# Mutating a minibinder against a sigma-70 region 2 protein

The target was an RNA polymerase sigma-70 region 2 domain-containing protein from Actinomycetes.

Target sequence: MRTDAEIEGLLRELAPQVLGALVRRSGDFEGSEDAVQEALLAAARHWPREGLPDNPRGRLIQTATRKMTDQIRSEIARRRREEVAARQEPPSTDVPDSDDTLLLDGVSQPE

Starting binder sequence: MSRRTVRAIFEDQKVEAYKIAAKGIRENMTDDEVEAEALRMAEELIEKYNVPEEYQRAVRIRMVSNVFIVFGYFKMLANQ

Folding the sequences together gives this model.
């Protein structure tokens, strides 16, 4: 189970289990979906070259949990900035290049 | 593409993945049939947001990924 296709098949099999674990713990389906997707992309990039971890399912859950925690911290910080901005003035502080960077990072990683 | 546009695409992808996955369960679709639906939706989103050529592959990959994550989860819950 070491070809890219075999690893992709394993990831497809594991993804529902990982999503279920995160949703059960957090109650946040959309956040869990995003975190699982990021964890799967990281695994698809690294595992063909580095080999399967001893516990692929557990590793995916660990990675997705970390990404979900980072998303929550980022969301809290963003909401606080928006609340402050809304009380003072509605700023044109959106940074379009940041969204392009995030999209490119998600795509440019080797599969 | 602007940050606002990328966010809108991501939100649409989540909504459409739910719909396609639910259809896949309801109609007992194969993985190949579900993938075809995901790719069709990716083309619709590419057109809707006038996605530049250099990002179109990313939209397709992400759409398929979203659909299979949700479809697999629904299959697990539904025991089908």
């Amino acid at each position: 189970m070491r070809t890219d296709a075999e690893i992709e098949g394993l990831l497809r099999e594991l993804a529902p289990q990982v999503l279920g674990a995160l949703v059960r713990r957090s109650g946040d389906f959309e956040g869990s979906e995003d975190a699982v997707q990021e964890a799967l992309l990281a695994a698809a990039r690294h595992w063909p070259r580095e080999g399967l971890p001893d516990n692929p399912r557990g590793r995916l859950i660990q990675t997705a949990t970390r990404k979900m925690t980072d998303q929550i911290r980022s969301e809290i910080a963003r909401r606080r900035r928006e609340e402050v901005a809304a009380r003072q003035e509605p700023p044109s502080t959106d940074v379009p290049d940041s969204d392009d960077t995030l999209l490119l990072d998600g795509v440019s990683q080797p599969e | 593409m602007s940050r606002r546009t990328v966010r809108a695409i991501f939100e649409d992808q989540k909504v459409e993945a739910y719909k396609i996955a639910a259809k896949g369960i309801r109609e007992n679709m194969t993985d190949d049939e579900v993938e075809a639906e995901a790719l069709r939706m990716a083309e619709e989103l590419i057109e809707k947001y006038n996605v530049p050529e250099e990002y179109q592959r990313a939209v397709r990959i992400r759409m398929v990924s979203n659909v299979f994550i949700v479809f697999g989860y629904f299959k697990m819950l539904a025991n089908q």

All structures and binding effects described here were computed, not measured.

## Step 1: glutamate 54 to arginine, isoleucine 61 to leucine

This pair of helix 3 mutations was predicted to be neutral for binding. Neither binder position held a steady contact with the target before or after, although the pose shifted and binder Tyr55 lost its packing against target Leu104. The starting design remained the reference, the best design so far and the basis for the next step.

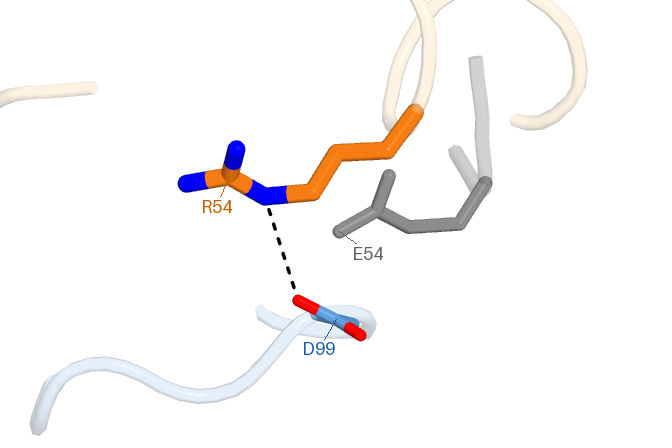
Glutamate 54 to arginine with target Asp99, showing the old side chain in gray, the new one in orange and the target in blue. Here and below, any dashes link polar atoms that lie close in one sampled model; the text counts only contacts that most of the models share.

## Step 2: arginine 4 to glycine, alanine 17 to leucine, tyrosine 55 to phenylalanine, tyrosine 73 to histidine

With these mutations in place, predicted engagement of the target was far worse than for the reference. In helix 3, Tyr55 had rested on target Leu103 and Leu104, and Tyr73 on target Leu19, Gly20 and Phe29. The helix 1 positions, 4 and 17, had made little or no contact. The variant could not be placed reliably, and no single mutation could be blamed.

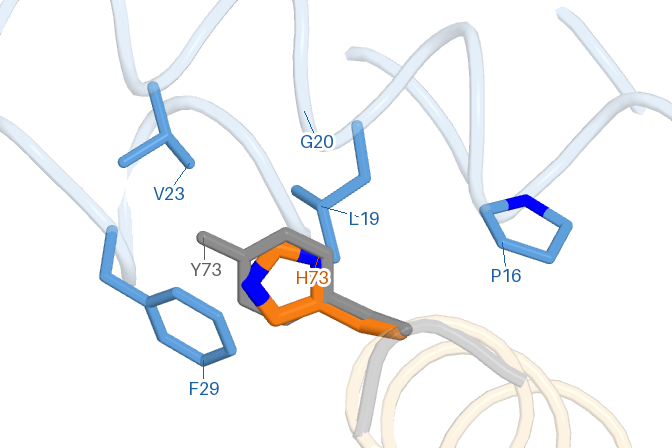
Tyrosine 73 to histidine, laid onto the earlier design's pose, with target Leu19, Gly20 and Phe29.

## Step 3: asparagine 66 to glutamine

Predicted binding was preserved under asparagine 66 to glutamine. The longer amide, on helix 3, exchanged a hydrogen bond to target Gln37 for a hydrogen bond and packing with target Glu33, apparently an even trade. The mutation was not kept at this step.

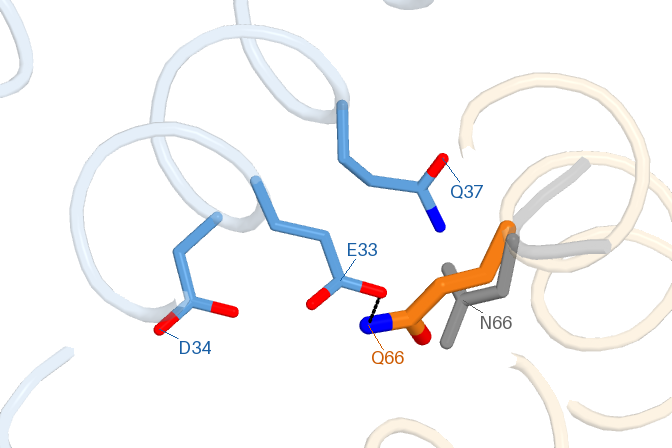
Asparagine 66 to glutamine, with target Glu33, Asp34 and Gln37.

## Step 4: serine 2 to aspartate, glycine 72 to tyrosine

Under these mutations, computed affinity went down sharply, and no dependable pose emerged. Ser2, in the binder's opening loop, had grazed target Asp99 and Asp100, while Gly72 in helix 3 had just reached target Pro16. Repulsion between acids or crowding by the new ring could have been responsible.

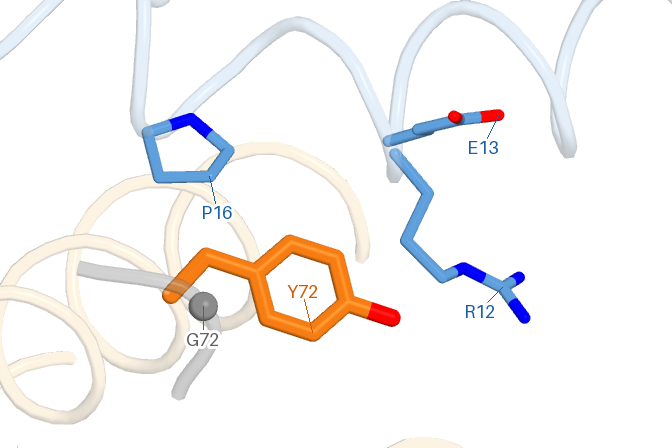
Glycine 72 to tyrosine, with target Arg12, Glu13 and Pro16.

## Step 5: methionine 1 to histidine, tyrosine 55 to arginine, serine 65 to histidine, glycine 72 to aspartate

In terms of predicted binding, this set was a step backward from the reference. Binder Met1 and Tyr55 had both leaned on target Leu103, and Ser65 in helix 3 had hydrogen-bonded to target Gln37. More polar side chains may have suited the leucine poorly, but the variant's placement was too uncertain to tell.

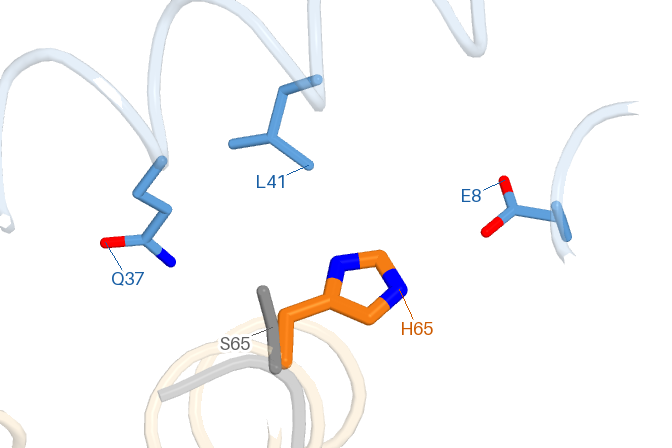
Serine 65 to histidine, with target Glu8, Gln37 and Leu41.

## Step 6: tyrosine 73 to histidine

Against the reference, the tyrosine 73 to histidine variant lost heavily on predicted affinity and had no reliable pose. This mutation from step 2 was therefore damaging by itself. The smaller, more polar ring probably could not cover the nonpolar patch formed by target Leu19, Gly20 and Phe29.

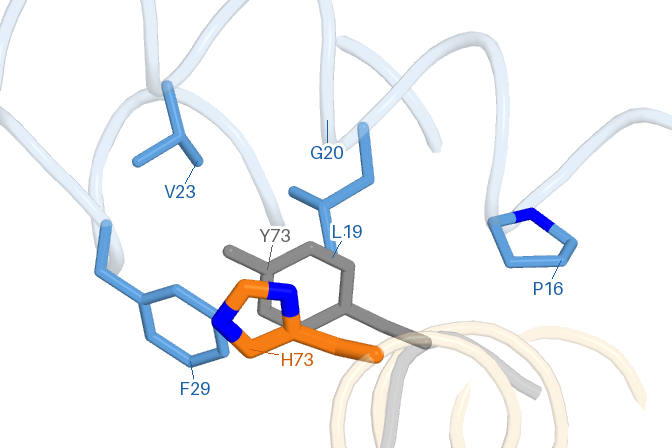
Tyrosine 73 to histidine, with target Pro16, Leu19, Gly20, Val23 and Phe29.

## Step 7: valine 15 to arginine, tyrosine 18 to histidine, glutamate 54 to arginine, asparagine 66 to glutamine

The predicted effect of this combination was strongly favorable for binding, and all four mutations entered the new reference. In helix 1, His18 kept the tyrosine's packing against target Phe29 and added packing and a hydrogen bond with target Glu33. Binder Gln66 also bonded to that glutamate. Binder Arg15 had no steady partner, and Arg54 only brushed target Leu104.

Since Gln66 alone had been neutral, His18 or the pairing of donors around the target's carboxylate was a plausible source of the gain. The added positive charge may also have suited this acidic target, and no variant separated these explanations.

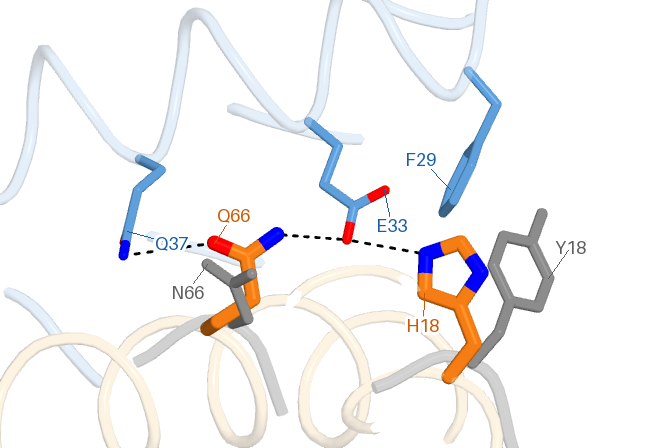
Tyrosine 18 to histidine and asparagine 66 to glutamine, with target Phe29, Glu33 and Gln37.

## Step 8: serine 65 to asparagine

With serine 65 to asparagine in place, the target was predicted to be engaged better than by the reference, and the mutation was carried forward. Both side chains hydrogen-bonded to target Gln37, but the longer amide may have done so with better geometry. Farther along helix 3, Met76 regained a contact with target Gln17 that had been lost in step 7.

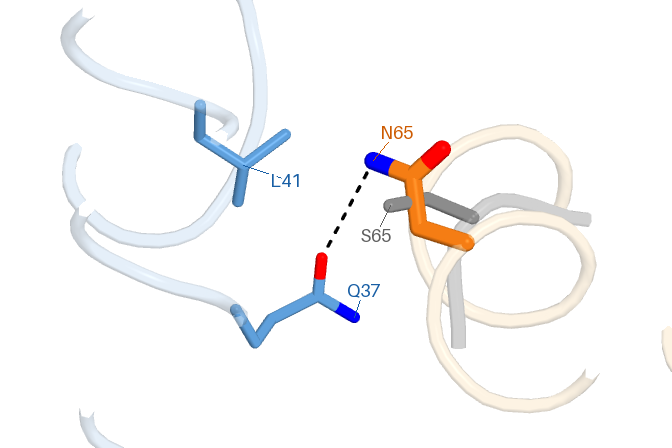
Serine 65 to asparagine, with target Gln37 and Leu41.

## Step 9: arginine 4 to lysine, phenylalanine 68 to tyrosine

Modelled binding was impaired under this pair. Tyr68 in helix 3 still lay against target Arg12 and even added a hydrogen bond to it. Binder position 4 lost a glancing contact with target Asp99, and binder Val70 came away from target Glu33. The contacts did not clearly explain the loss, but an extra hydrogen bond was evidently no guarantee of a gain.

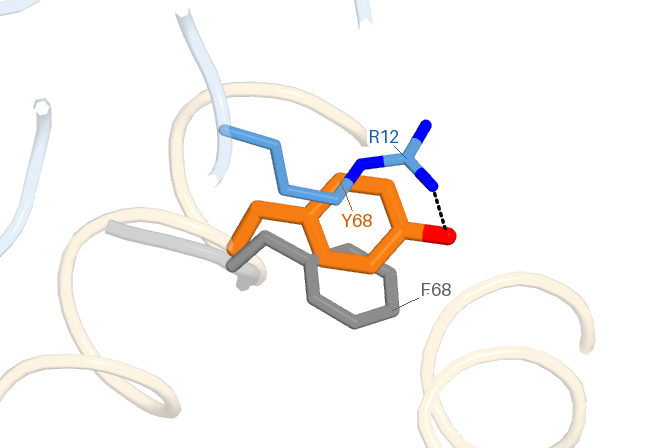
Phenylalanine 68 to tyrosine, with target Arg12.

## Step 10: asparagine 65 to threonine

Against the reference, the asparagine 65 to threonine variant lost by a wide margin on computed affinity. Threonine packed against target Gln37 and Leu40 but gave up the hydrogen bond to Gln37. This suggested that packing could not replace the bond, though threonine's branching also tends to suit helices poorly.

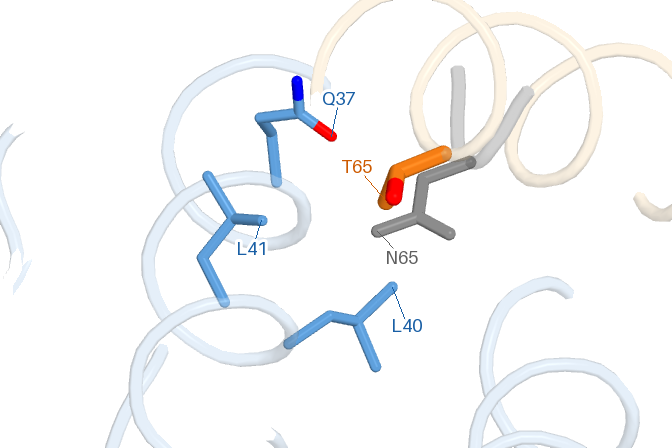
Asparagine 65 to threonine, with target Gln37, Leu40 and Leu41.

## Step 11: tyrosine 73 to isoleucine

Under tyrosine 73 to isoleucine, predicted affinity fell steeply, and the binder's placement became uncertain. Taken with step 6, this implied that neither a small ring nor nonpolar character alone was enough. The patch at target Leu19, Gly20 and Phe29 seemed to need tyrosine's broad, flat face.

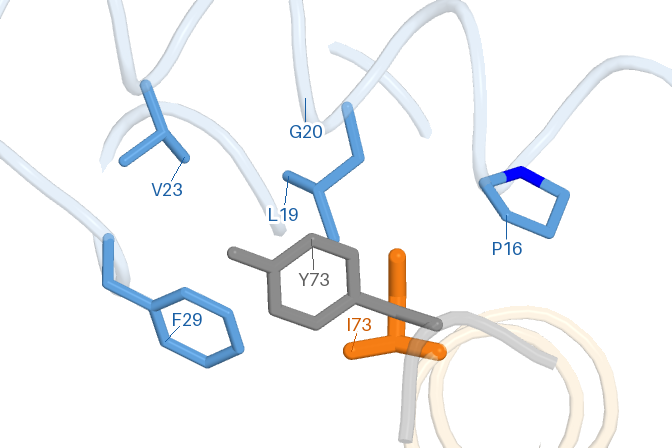
Tyrosine 73 to isoleucine, with target Leu19, Gly20 and Phe29.

## Step 12: valine 6 to isoleucine, arginine 7 to leucine

In terms of predicted binding, these helix 1 mutations were an improvement, and the variant became the reference. Ile6 kept valine's contact with target Leu103 and also reached Leu102. Leu7 settled against target Leu102 too, whereas the arginine had lacked a steady partner.

Fuller burial of the target's leucines was a likely reason, though neither mutation was tested alone. Helix 3 also gained contacts: Arg57 hydrogen-bonded to the backbone of target Ser108, Ala58 met target Leu103, and Arg62 met target Leu41.

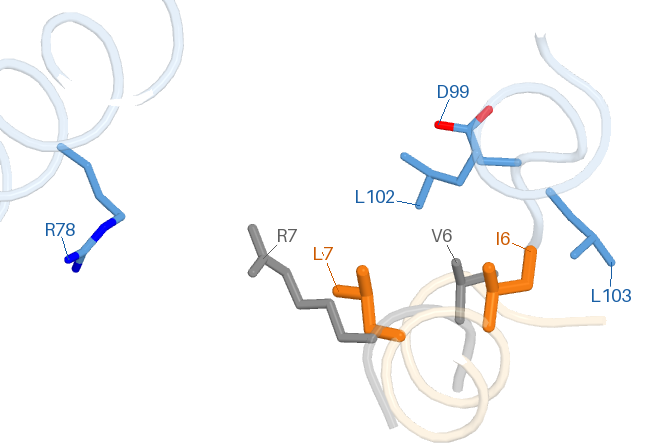
Valine 6 to isoleucine and arginine 7 to leucine, with target Asp99, Leu102 and Leu103.

## Step 13: phenylalanine 10 to aspartate, tyrosine 55 to phenylalanine, asparagine 65 to histidine, tyrosine 73 to phenylalanine

The computed effect of this set was strongly unfavorable for binding. Position 10 in helix 1 lost its hold on target Leu102 and Leu103, as might be expected of a charge facing leucines. Binder position 55 lost its packing and its hydrogen bond to target Asp100, and His65 left target Gln37 for Glu8 and Leu40. Binder Phe73 retained the tyrosine's contacts, so the damage probably arose elsewhere.

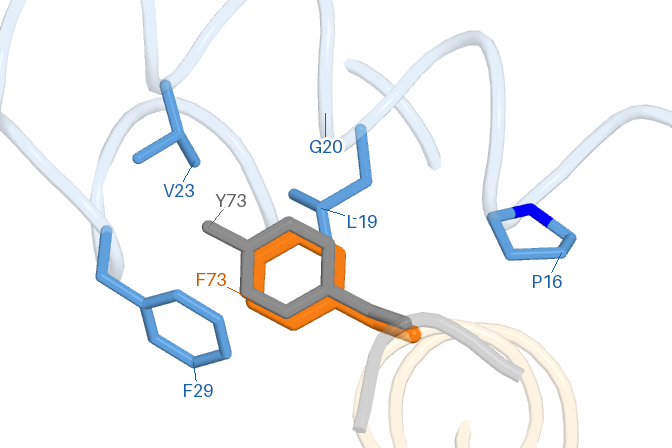
Tyrosine 73 to phenylalanine, with target Pro16, Leu19, Gly20 and Phe29.

## Step 14: isoleucine 61 to leucine

With isoleucine 61 to leucine in place, modelled engagement was far worse than for the reference. Leucine pressed against target Leu41 and Val107, which isoleucine had only skimmed. However, binder Arg57 lost its bond to target Ser108, and binder Arg62 and Lys14 lost packing with target Leu41 and Asp34, respectively.

The local gain may have disturbed the surrounding fit. The starting design had lacked those arginine contacts, perhaps explaining why the same mutation was tolerated as part of step 1.

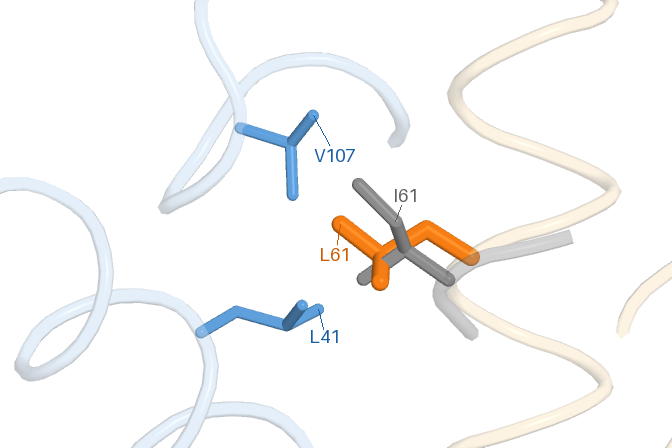
Isoleucine 61 to leucine, with target Leu41 and Val107.

## Step 15: tyrosine 55 to valine, glutamine 66 to alanine, glycine 72 to isoleucine, methionine 76 to tyrosine

Predicted binding was severely impaired under these helix 3 mutations, leaving no trustworthy pose. They removed the groups through which Tyr55 had bonded to target Asp100, and Gln66 to target Glu33 and Gln37. They also added bulk at positions facing target Pro16. Any of these changes could have contributed.

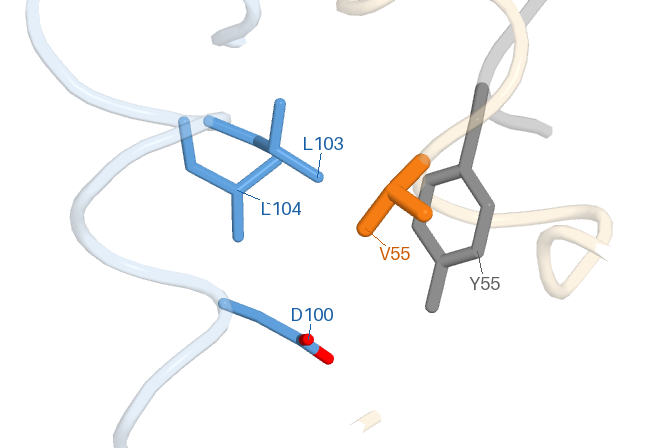
Tyrosine 55 to valine, with target Asp100, Leu103 and Leu104.

## Step 16: phenylalanine 71 to tryptophan

Under phenylalanine 71 to tryptophan, computed affinity dropped sharply. Neither side chain at this helix 3 position touched the target steadily, so the contacts offered no explanation. The larger ring may have disturbed the binder's own packing.

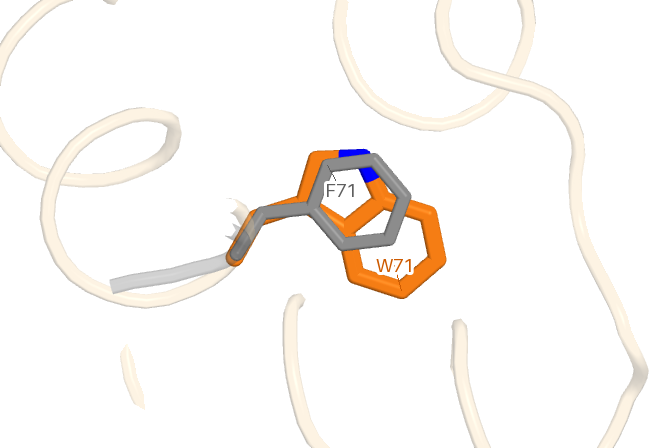
Phenylalanine 71 to tryptophan, with no target residue near enough to be drawn.

## Step 17: arginine 57 to valine, tyrosine 73 to threonine

For predicted binding, this pair was a large setback, and the complex could not be modelled with confidence. Binder Arg57 had bonded to the backbone of target Ser108 and rested on Pro110, a reach that valine probably lacked. Given steps 6 and 11, losing the ring of binder Tyr73 may have been enough by itself.

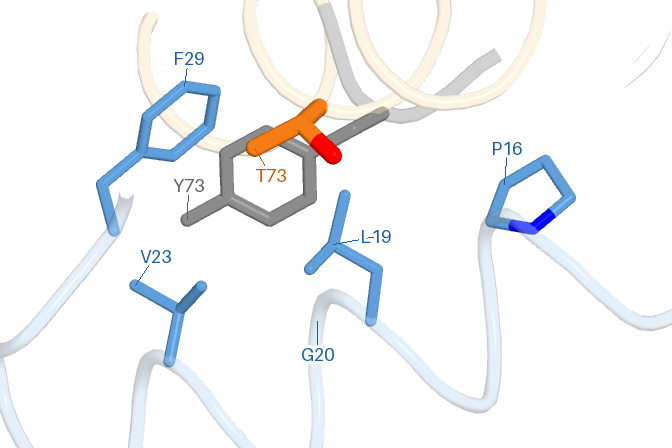
Tyrosine 73 to threonine, with target Leu19, Gly20 and Phe29.

## Step 18: asparagine 65 to alanine, glycine 72 to tyrosine

Against the reference, this variant lost badly on predicted affinity and had no well-defined pose. Alanine could not supply a side-chain hydrogen bond to target Gln37, and tyrosine again put bulk where glycine had approached target Pro16. The two effects could not be separated.

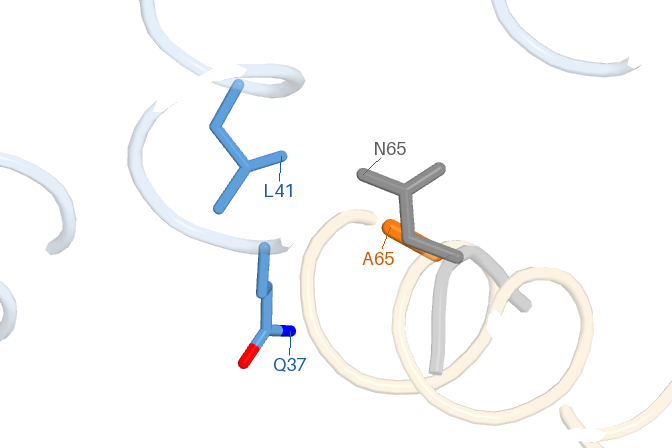
Asparagine 65 to alanine, with target Gln37 and Leu41.

## The final design

The best design was the reference from step 12, predicted to bind far better than the start. It carried valine 6 to isoleucine, arginine 7 to leucine, valine 15 to arginine, tyrosine 18 to histidine, glutamate 54 to arginine, serine 65 to asparagine and asparagine 66 to glutamine.

Final binder sequence: MSRRTILAIFEDQKREAHKIAAKGIRENMTDDEVEAEALRMAEELIEKYNVPERYQRAVRIRMVNQVFIVFGYFKMLANQ

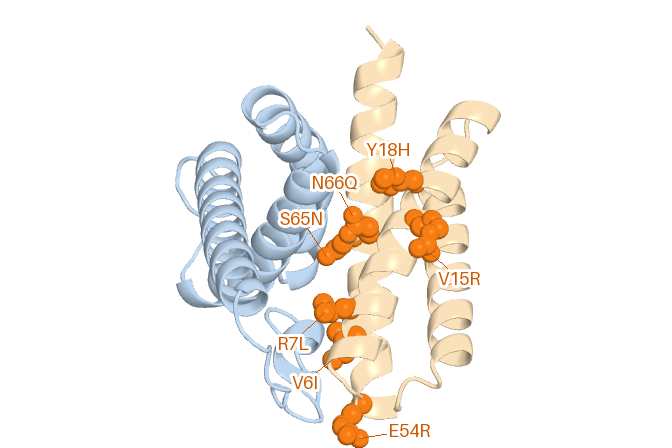
The whole final complex, with the target in pale blue, the binder in pale orange and the side chains that differ from the start as orange spheres.

## What the predictions favored

The predictions favored covering two nonpolar regions of the target. At target Leu19, Gly20 and Phe29, they preferred a broad aromatic ring at binder position 73, with tyrosine far ahead of histidine or isoleucine. At target Leu102 to Leu104, they favored the nonpolar surfaces of binder Ile6, Leu7, Phe10 and Tyr55.

Between these regions, they favored hydrogen-bonding side chains: binder His18 and Gln66 at target Glu33, and especially binder Asn65 at target Gln37. Binder Ile69 packed alongside, while binder Arg3 and Lys14 formed salt bridges with the target's acids and binder Arg57 bonded to its backbone.

The changes to avoid were shrinking binder position 73 to a small ring or an aliphatic side chain, giving up the bond from position 65 to target Gln37, and placing leucine at 61 or tryptophan at 71 in the final binder. Glycine appeared safest at binder position 72, although it was only ever replaced alongside other mutations.